# Fitting an antibody to the helices and tail of a MerR-type domain

The surface covered by this binder consists of a helical face and the C-terminal tail beside it. The target is an HTH merR-type domain-containing protein from unclassified Candidatus Omnitrophota, and the binder is an antibody Fv.

Target sequence: MDDNLVSIEQLAKMLGVSTATINYYTNLGLFKVTDRRGNARLYQKDIAKKLHEQIRQLRKQGYSLRVIQERLDKGYSI

Starting design: VH: EVQLVESGAEVKKPGASVKVSCKASGYTFEIHPITWVRQAPGQGLEWMGWILALLGKTNYAQRLQGRVTMTTDTSTSTAYMELRSLRSDDTAVYYCARNRSINPNSADNKKQPWGQGTLVTVSS VL: DIQMTQSPSSLSASVGDRVTITCRASQSISDELNWYQQKPGKAPKLLISAASRLQSGVPSRFSGSGSGTDFTLTISSLQPDDFATYYCQQVYSNPRTFGQGTKLEIK

Predicted starting complex, target first:
């Protein structure tokens, strides 16, 4: 578990995005801070990586971040 | 190949707790919510709530708020439903069922599997 | 909470009959309604999603229609395998409420 905890800077590098993008997704509730050490936010890299890929795919399909949030809140079901 | 396998039947006394497991296989566990549904003997289906492992997000039936906790273990692809302060009218078969993923283009969305059901009997 | 009312609660029919089961929502749910079949001792099986979308492997004699508040499940020519209990479920909003069920029995 601790081997999967990364800082925002490490996560940004791994995903090929800015730390601002990760902050933005965190503030929207799309990314989850898993742990904190002082002011440093820690993320689970495997979960964040999978989530980022889902967001990317939905964005490519034309979904806004607002619609993505709504889908997550709804808990999709058939 | 998508499968949900639940834990075995349980017999409990009033006031106790029960934790039913639902082990998932054959798909990406984190992106499909798991819904829990129960059915008392001879009765209809009652929606209990869901959990999305990706975000740890839950939604519970208001009737069960305060007594139910749904969790996941992503390392074992297992969902759990814990019901506390059991009463005799909690006697039911408890099902887990897999929702569609948040991604409408996921190939896994074509299957909507249910677990086999877990009988929980609450008797004094 | 959105209430789902099924009609009838039970019904007897013969092989070859056309069977219609209805489901009414207490408020509009668009087309976000599922139909399930359940046999004794078994988990429910999803037949129809989005009011009319037949699931893979479900026989074409099953069909669904409706939107808004009034929904119908139709079996065009009843087969022995179709004797079961049927449930509707709204998936428009949480909680995702079920109808009370319709038991379909052999006459």
């Amino acid at each position: 578990m601790d081997d999967n905890l990364v800082s925002i800077e490490q996560l940004a590098k791994m995903l090929g995005v800015s730390t601002a993008t990760i902050n933005y997704y965190t503030n929207l509730g799309l990314f989850k801070v898993t742990d904190r050490r002082g002011n440093a936010r820690l993320y689970q890299k495997d979960i964040a990586k999978k989530l980022h890929e889902q967001i990317r795919q939905l964005r490519k399909q034309g979904y806004s971040l607002r619609v993505i949030q709504e889908r997550l809140d709804k808990g999709y079901s058939i | 190949e998508v499968q949900l396998v639940e834990s075995g039947a349980e017999v409990k006394k009033p006031g106790a707790s029960v934790k039913v497991s639902c082990k998932a296989s054959g798909y990406t566990f984190e992106i499909h919510p798991i819904t829990w549904v129960r059915q008392a003997p001879g009765q209809g289906l009652e929606w209990m709530g869901w959990i999305l492992a990706l975000l740890g997000k839950t939604n519970y039936a208001q009737r069960l708020q305060g007594r139910v906790t749904m969790t996941t273990d992503t390392s074992t692809s297992t969902a759990y439903m814990e019901l506390r302060s059991l009463r005799s009218d909690d006697t039911a078969v408890y099902y887990c069922a897999r929702n569609r993923s948040i991604n409408p283009n996921s190939a896994d969305n074509k299957k909507q599997p249910w677990g086999q059901g877990t009988l929980v009997t609450v008797s004094s | 909470d959105i209430q789902m009312t099924q009609s009838p609660s039970s019904l007897s029919a013969s092989v070859g009959d056309r069977v219609t089961i209805t489901c009414r929502a207490s408020q509009s749910i668009s087309d976000e309604l599922n139909w399930y079949q359940q046999k004794p001792g078994k988990a429910p099986k999803l037949l129809i999603s989005a009011a009319s979308r037949l699931q893979s492997g479900v026989p074409s004699r099953f069909s669904g229609s409706g939107s808004g508040t009034d929904f119908t499940l139709t079996i065009s020519s009843l087969q022995p395998d179709d004797f079961a209990t049927y449930y509707c479920q709204q998936v428009y909003s949480n909680p995702r409420t079920f109808g009370q069920g319709t038991k379909l029995e052999i006459k």

Binder residues carry H: for the heavy chain or L: for the light chain, numbered sequentially along each. Target residues have no prefix. At the start, the heavy-chain loops lay over K50, L51, Q54, L58 and Q61, and both chains met the stretch from L72 to the terminal I78.

Every structure and every gain, loss or tie described here was computed, not measured.

## 1. L:N94→Y

With L:N94→Y, the modelled complex seemed more loosely bound than the starting design. This CDR-L3 asparagine had only grazed D73 and K74. The tyrosine variant could not be placed reliably, so contacts cannot explain the loss.

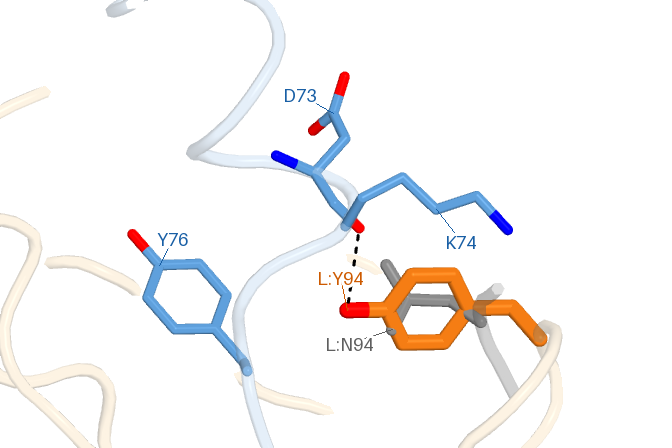
L:N94→Y near D73, K74 and Y76, with the old side chain gray, the new one orange and target residues blue. In every panel, a dashed line is a polar contact in that particular model; the discussion ignores those that don't recur across predictions.

## 2. H:P33→Y

After H:P33→Y, the binder was predicted to hold on about as tightly as the starting design. The CDR-H1 proline had rested against G75. The tyrosine variant's placement was uncertain, leaving the tie unexplained, and proline stayed.

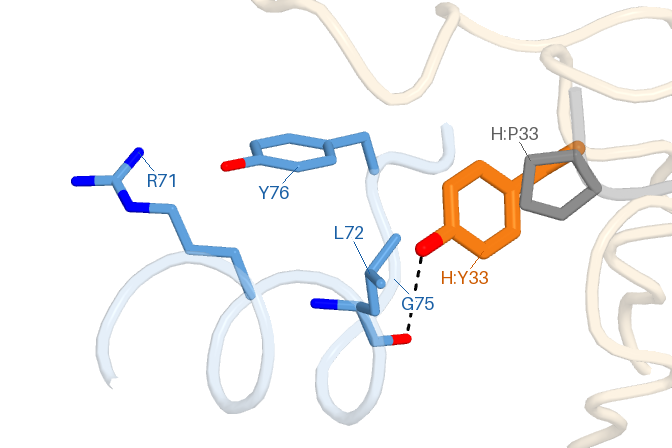
H:P33→Y near R71, L72, G75 and Y76.

## 3. H:D108→K

H:D108→K pushed predicted binding sharply upward. The CDR-H3 aspartate had no stable partner, whereas lysine hydrogen-bonded to Q54 and the backbone of I78. A long, positive side chain plausibly suits the chain's end, where an acid would face the terminal carboxylate.

The binder also shifted, bringing H:H32 into a hydrogen bond with S77 and H:P33 against Y76. Nonpolar contacts of H:I31 with Q54, H:L55 with L72 and H:K57 with D73 were lost. The gain may therefore reflect the new seating as well as the lysine's bonds. This became the best design so far.

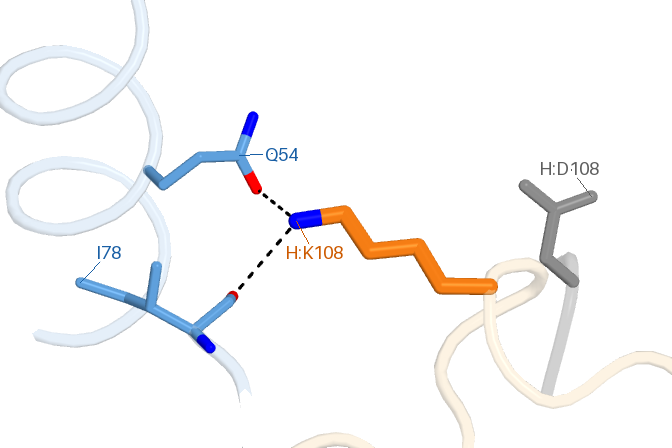
H:D108→K with Q54 and I78.

## 4. H:I102→H

Following H:I102→H, the binder was expected to bind about as tightly as the best design so far. This CDR-H3 isoleucine had nestled among L58, Y63, I68, R71, Y76 and I78, with a backbone hydrogen bond to S77. The more polar histidine kept only R71 and Y76, and H:K108 lost its bond to Q54. The contacts do not explain why this cost so little. Isoleucine was retained.

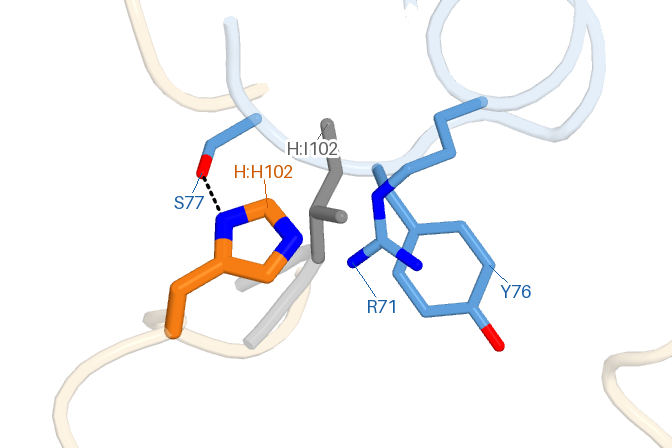
H:I102→H near R71, Y76 and S77, with the old binder laid onto the new pose.

## 5. H:N103→K

The predicted outcome of H:N103→K was no real change in binding. In CDR-H3, asparagine's hydrogen bond to Q61 gave way to lysine lying against L58. Lysine's hydrocarbon stem may have compensated for the lost bond. The mutation was not kept.

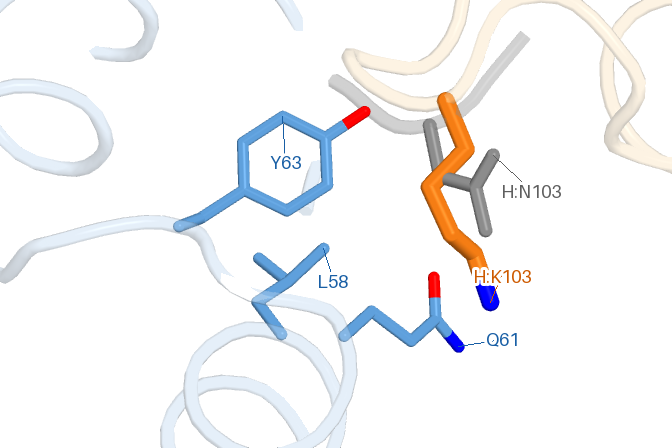
H:N103→K near L58, Q61 and Y63.

## 6. L:Y92→P

When it came to L:Y92→P, predicted binding got worse. The backbone of this CDR-L3 tyrosine had hydrogen-bonded to K74, which proline scarcely reached. Neighboring L:N94 also lost its bond to the D73 backbone and its contact with K74. Proline restricts backbone geometry, and probably bent the loop out of its fit.

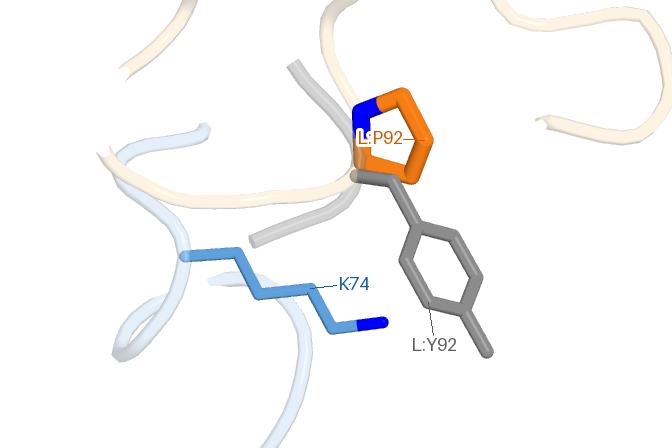
L:Y92→P beside K74.

## 7. H:N99→D

With H:N99→D, the modelled complex seemed more loosely bound. The CDR-H3 asparagine had touched G75 and hydrogen-bonded to its backbone, while aspartate instead bonded to S77 through its own backbone. L:R96 lost contact with G75, and new contacts by H:R100 and H:I102 did not make up the difference. Aspartate's side chain cannot donate a hydrogen bond to a carbonyl, which may explain the loss.

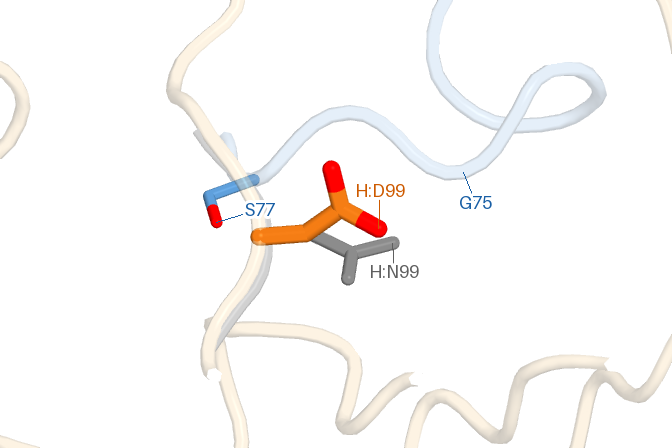
H:N99→D near G75 and S77.

## 8. H:W50→M

After H:W50→M, the binder was predicted to hold on far more loosely than the best design so far. This CDR-H2 tryptophan had spread across D73, K74 and G75. The methionine variant gave no trustworthy arrangement, but a thin, flexible side chain would plausibly be a poor substitute for that broad platform.

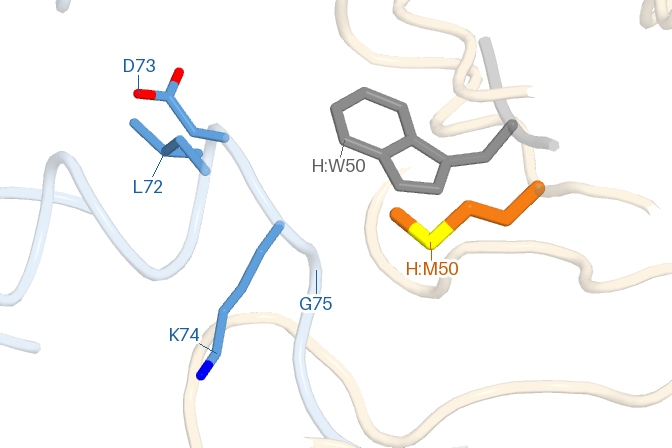
H:W50→M near L72, D73, K74 and G75.

## 9. L:R96→Y

L:R96→Y pushed predicted binding downward. The CDR-L3 arginine had hydrogen-bonded to the K74 backbone and touched G75. Tyrosine preserved the bond but leaned on K74 instead. Elsewhere, H:I102 lost I68, H:K108 lost Q54 and L:N94 lost K74. Keeping the local bond was apparently not enough when the wider fit loosened.

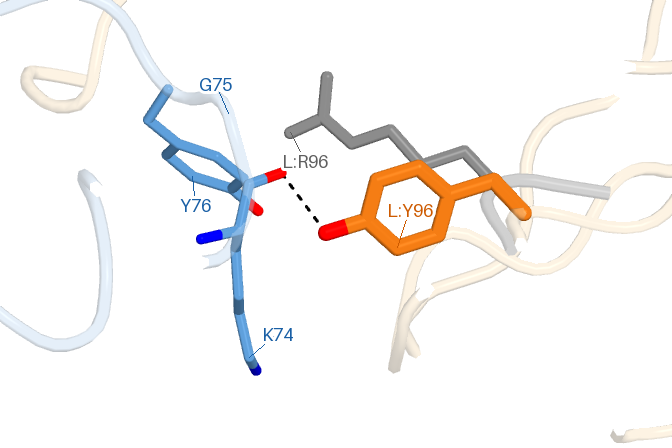
L:R96→Y near K74, G75 and Y76.

## 10. H:K57→P

Following H:K57→P, the binder was expected to bind much less tightly. The CDR-H2 lysine had formed a salt bridge with D73, and the proline variant had no dependable placement. Proline both removes the charge and constrains the backbone, so either could have been responsible.

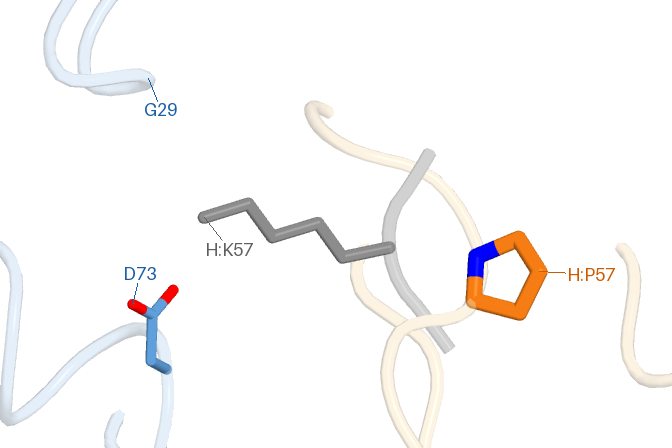
H:K57→P near G29 and D73, with the variant laid onto the earlier design's pose.

## 11. H:L54→V

The predicted outcome of H:L54→V was a gain in binding. Both leucine and valine at this CDR-H2 position touched the hydrophobic I47 and L51. With valine, H:I31 regained Q54 and H:I102 settled against S77, suggesting that the shorter side chain let neighboring loops sit closer. This design, which also carried H:K108, became the best so far.

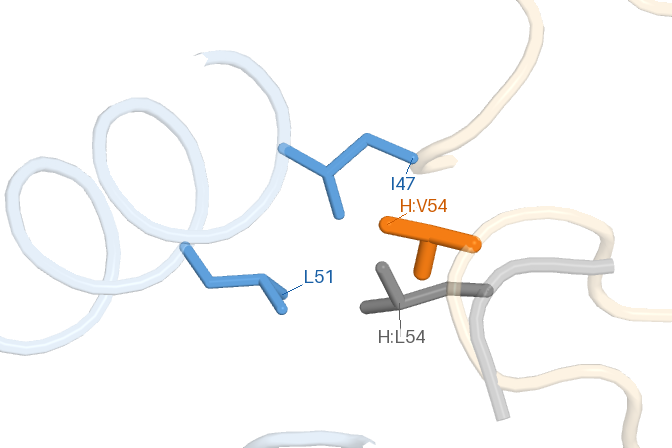
H:L54→V with I47 and L51.

## 12. H:P104→K

When it came to H:P104→K, predicted binding stayed about where it was. Proline and lysine alike only brushed Y63, so this CDR-H3 position seemed peripheral. Proline remained.

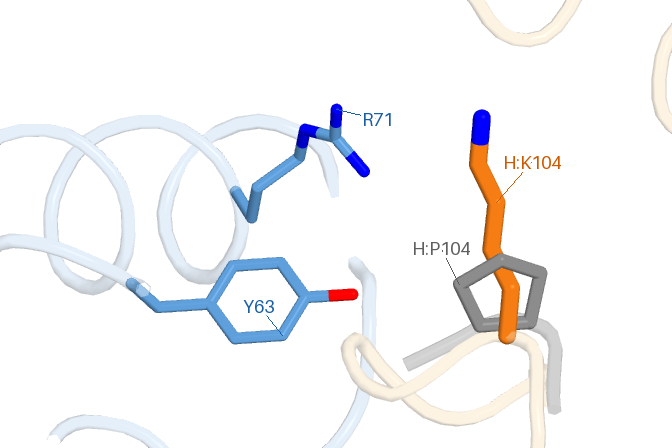
H:P104→K near Y63 and R71.

## 13. H:P33→A

With H:P33→A, the modelled complex seemed more tightly bound. Proline had lain against Y76 and S77, whereas alanine's backbone hydrogen-bonded to S77. H:N99 gained a backbone bond there too, although H:H32 lost its bond and H:I102 its side-on contact with that serine.

Replacing proline frees a backbone NH. Tyrosine also has one, yet had brought no gain in the starting design, so small size or the shifted pose may have mattered too. Alanine joined H:K108 and H:V54 in the best design so far.

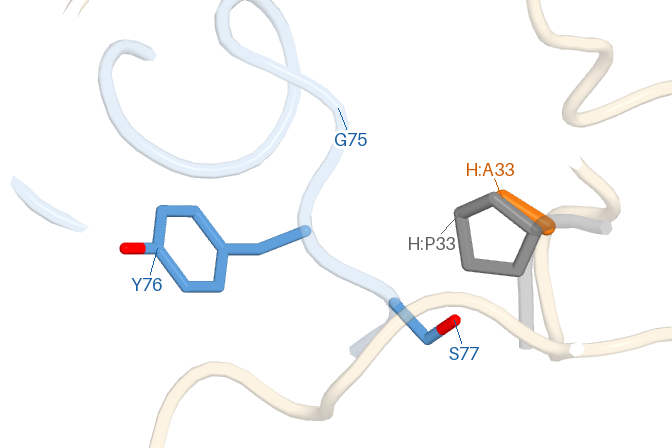
H:P33→A near G75, Y76 and S77.

## 14. H:H32→F

After H:H32→F, the binder was predicted to hold on about as tightly as the best design so far. Either ring at this CDR-H1 position rested against S77. Histidine no longer made a hydrogen bond there, so its polarity was probably dispensable. The mutation was not adopted.

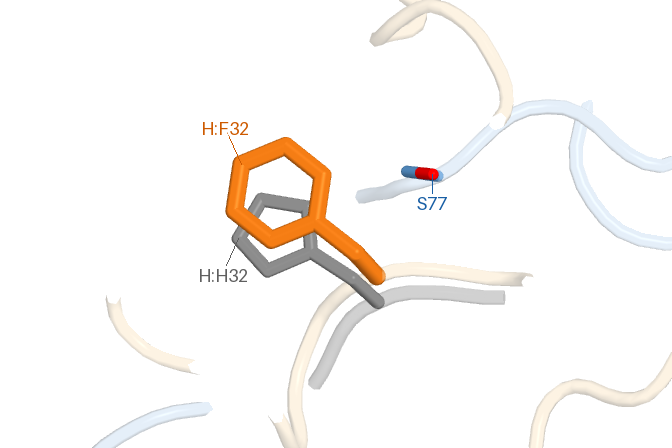
H:H32→F beside S77.

## 15. L:V91→T

L:V91→T left predicted binding essentially unmoved. The CDR-L3 valine had skimmed K74 and Y76, and the similarly shaped threonine hydrogen-bonded to Y76. That bond may only have repaid the cost of taking the hydroxyl out of water. Valine stayed.

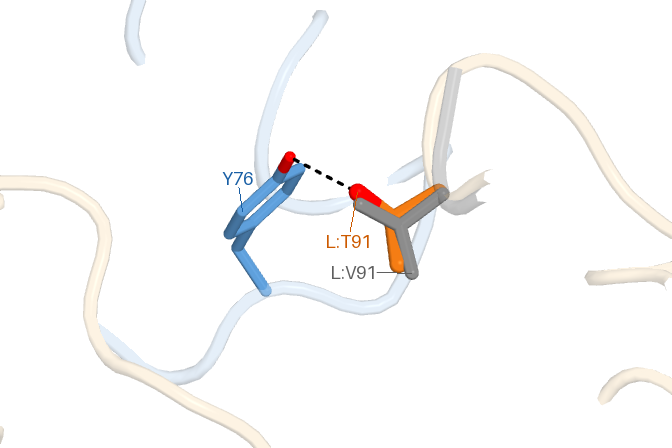
L:V91→T beside Y76.

## 16. H:W50→K

Following H:W50→K, the binder was expected to bind far less tightly. Lysine made only glancing contact with D73, K74 and G75, which tryptophan had covered, and L:R96 lost G75. As with methionine, a flexible chain apparently could not replace the flat ring, even with a charge complementary to D73.

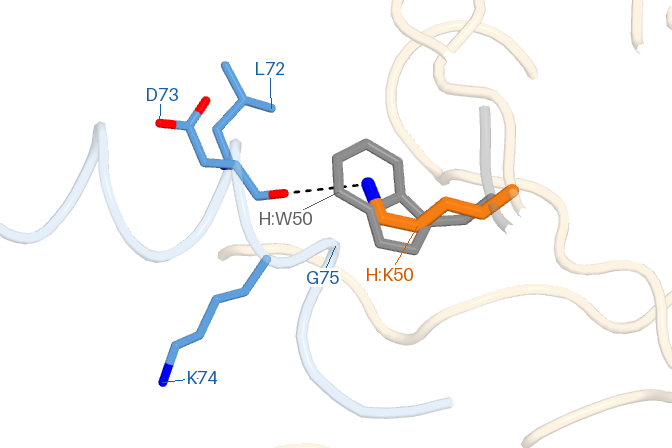
H:W50→K near L72, D73, K74 and G75.

## 17. H:L52→E

The predicted outcome of H:L52→E was a large loss of binding. The CDR-H2 leucine had only just reached L72, and the glutamate variant could not be positioned with confidence. So faint a contact does not explain the loss, though a charge beside hydrophobic L72 and acidic D73 might be costly.

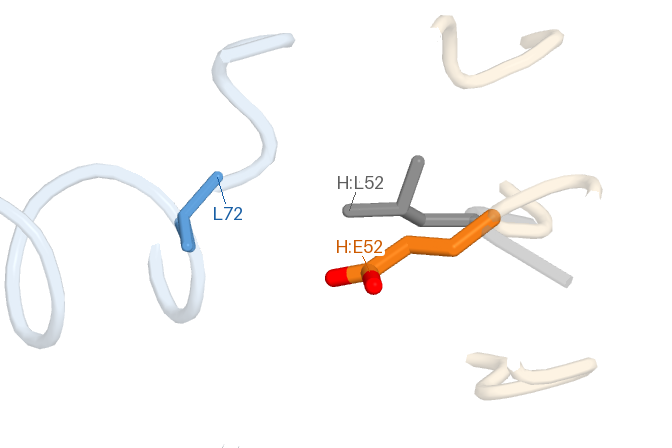
H:L52→E near L72, with the variant laid onto the earlier design's pose.

## 18. H:G56→K

When it came to H:G56→K, predicted binding hardly changed. The CDR-H2 glycine had been at the edge of contact with K32, and lysine lay against it. Any benefit may have been offset by bringing like charges together. Glycine was kept.

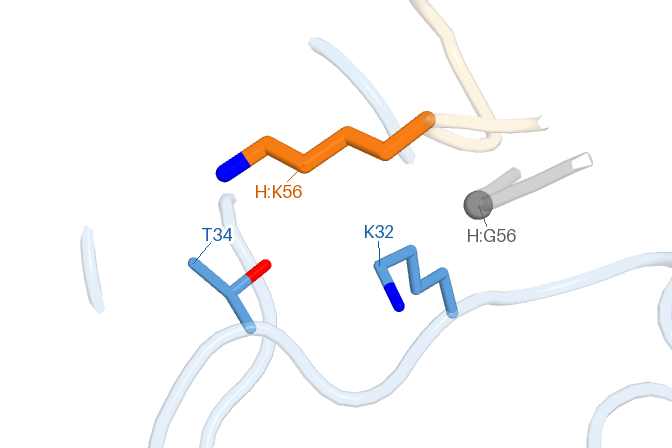
H:G56→K near K32 and T34.

## What the predictions favor on this target

The best design overall was design 13, combining H:D108→K, H:L54→V and H:P33→A. It was predicted to bind far better than the start, with a confidently modelled interface.

Final design: VH: EVQLVESGAEVKKPGASVKVSCKASGYTFEIHAITWVRQAPGQGLEWMGWILAVLGKTNYAQRLQGRVTMTTDTSTSTAYMELRSLRSDDTAVYYCARNRSINPNSAKNKKQPWGQGTLVTVSS VL: DIQMTQSPSSLSASVGDRVTITCRASQSISDELNWYQQKPGKAPKLLISAASRLQSGVPSRFSGSGSGTDFTLTISSLQPDDFATYYCQQVYSNPRTFGQGTKLEIK

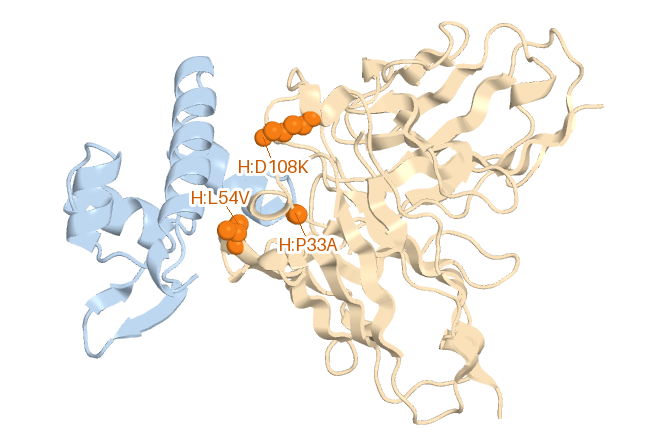
The final complex, with the target pale blue, the binder pale orange and the side chains that differ from the start as orange spheres.

The predictions favor a binder that grips the stretch from D73 to I78, largely through its backbone. That meant a broad aromatic at H:50, side-chain hydrogen-bond donors at H:N99 and L:R96, and a small residue with a free backbone NH at H:33. Lysine was favored at H:57 for D73 and at H:108 for Q54, near the target's terminus. Salt bridges from H:E30 to K50 and L:E32 to K74 were present at both start and finish, but were not tested.

On the helical face, a compact hydrophobic residue at H:54 suited I47. H:I102 filled the patch around L58, Y63, I68 and L72, although histidine was tolerated. Substitutions at H:32, H:56, H:103, H:104 and L:91 made little predicted difference.

The predictions argue against flexible replacements for H:W50, acids at H:52, H:99 or H:108, proline at H:57 or L:92, and tyrosine at L:94 or L:96.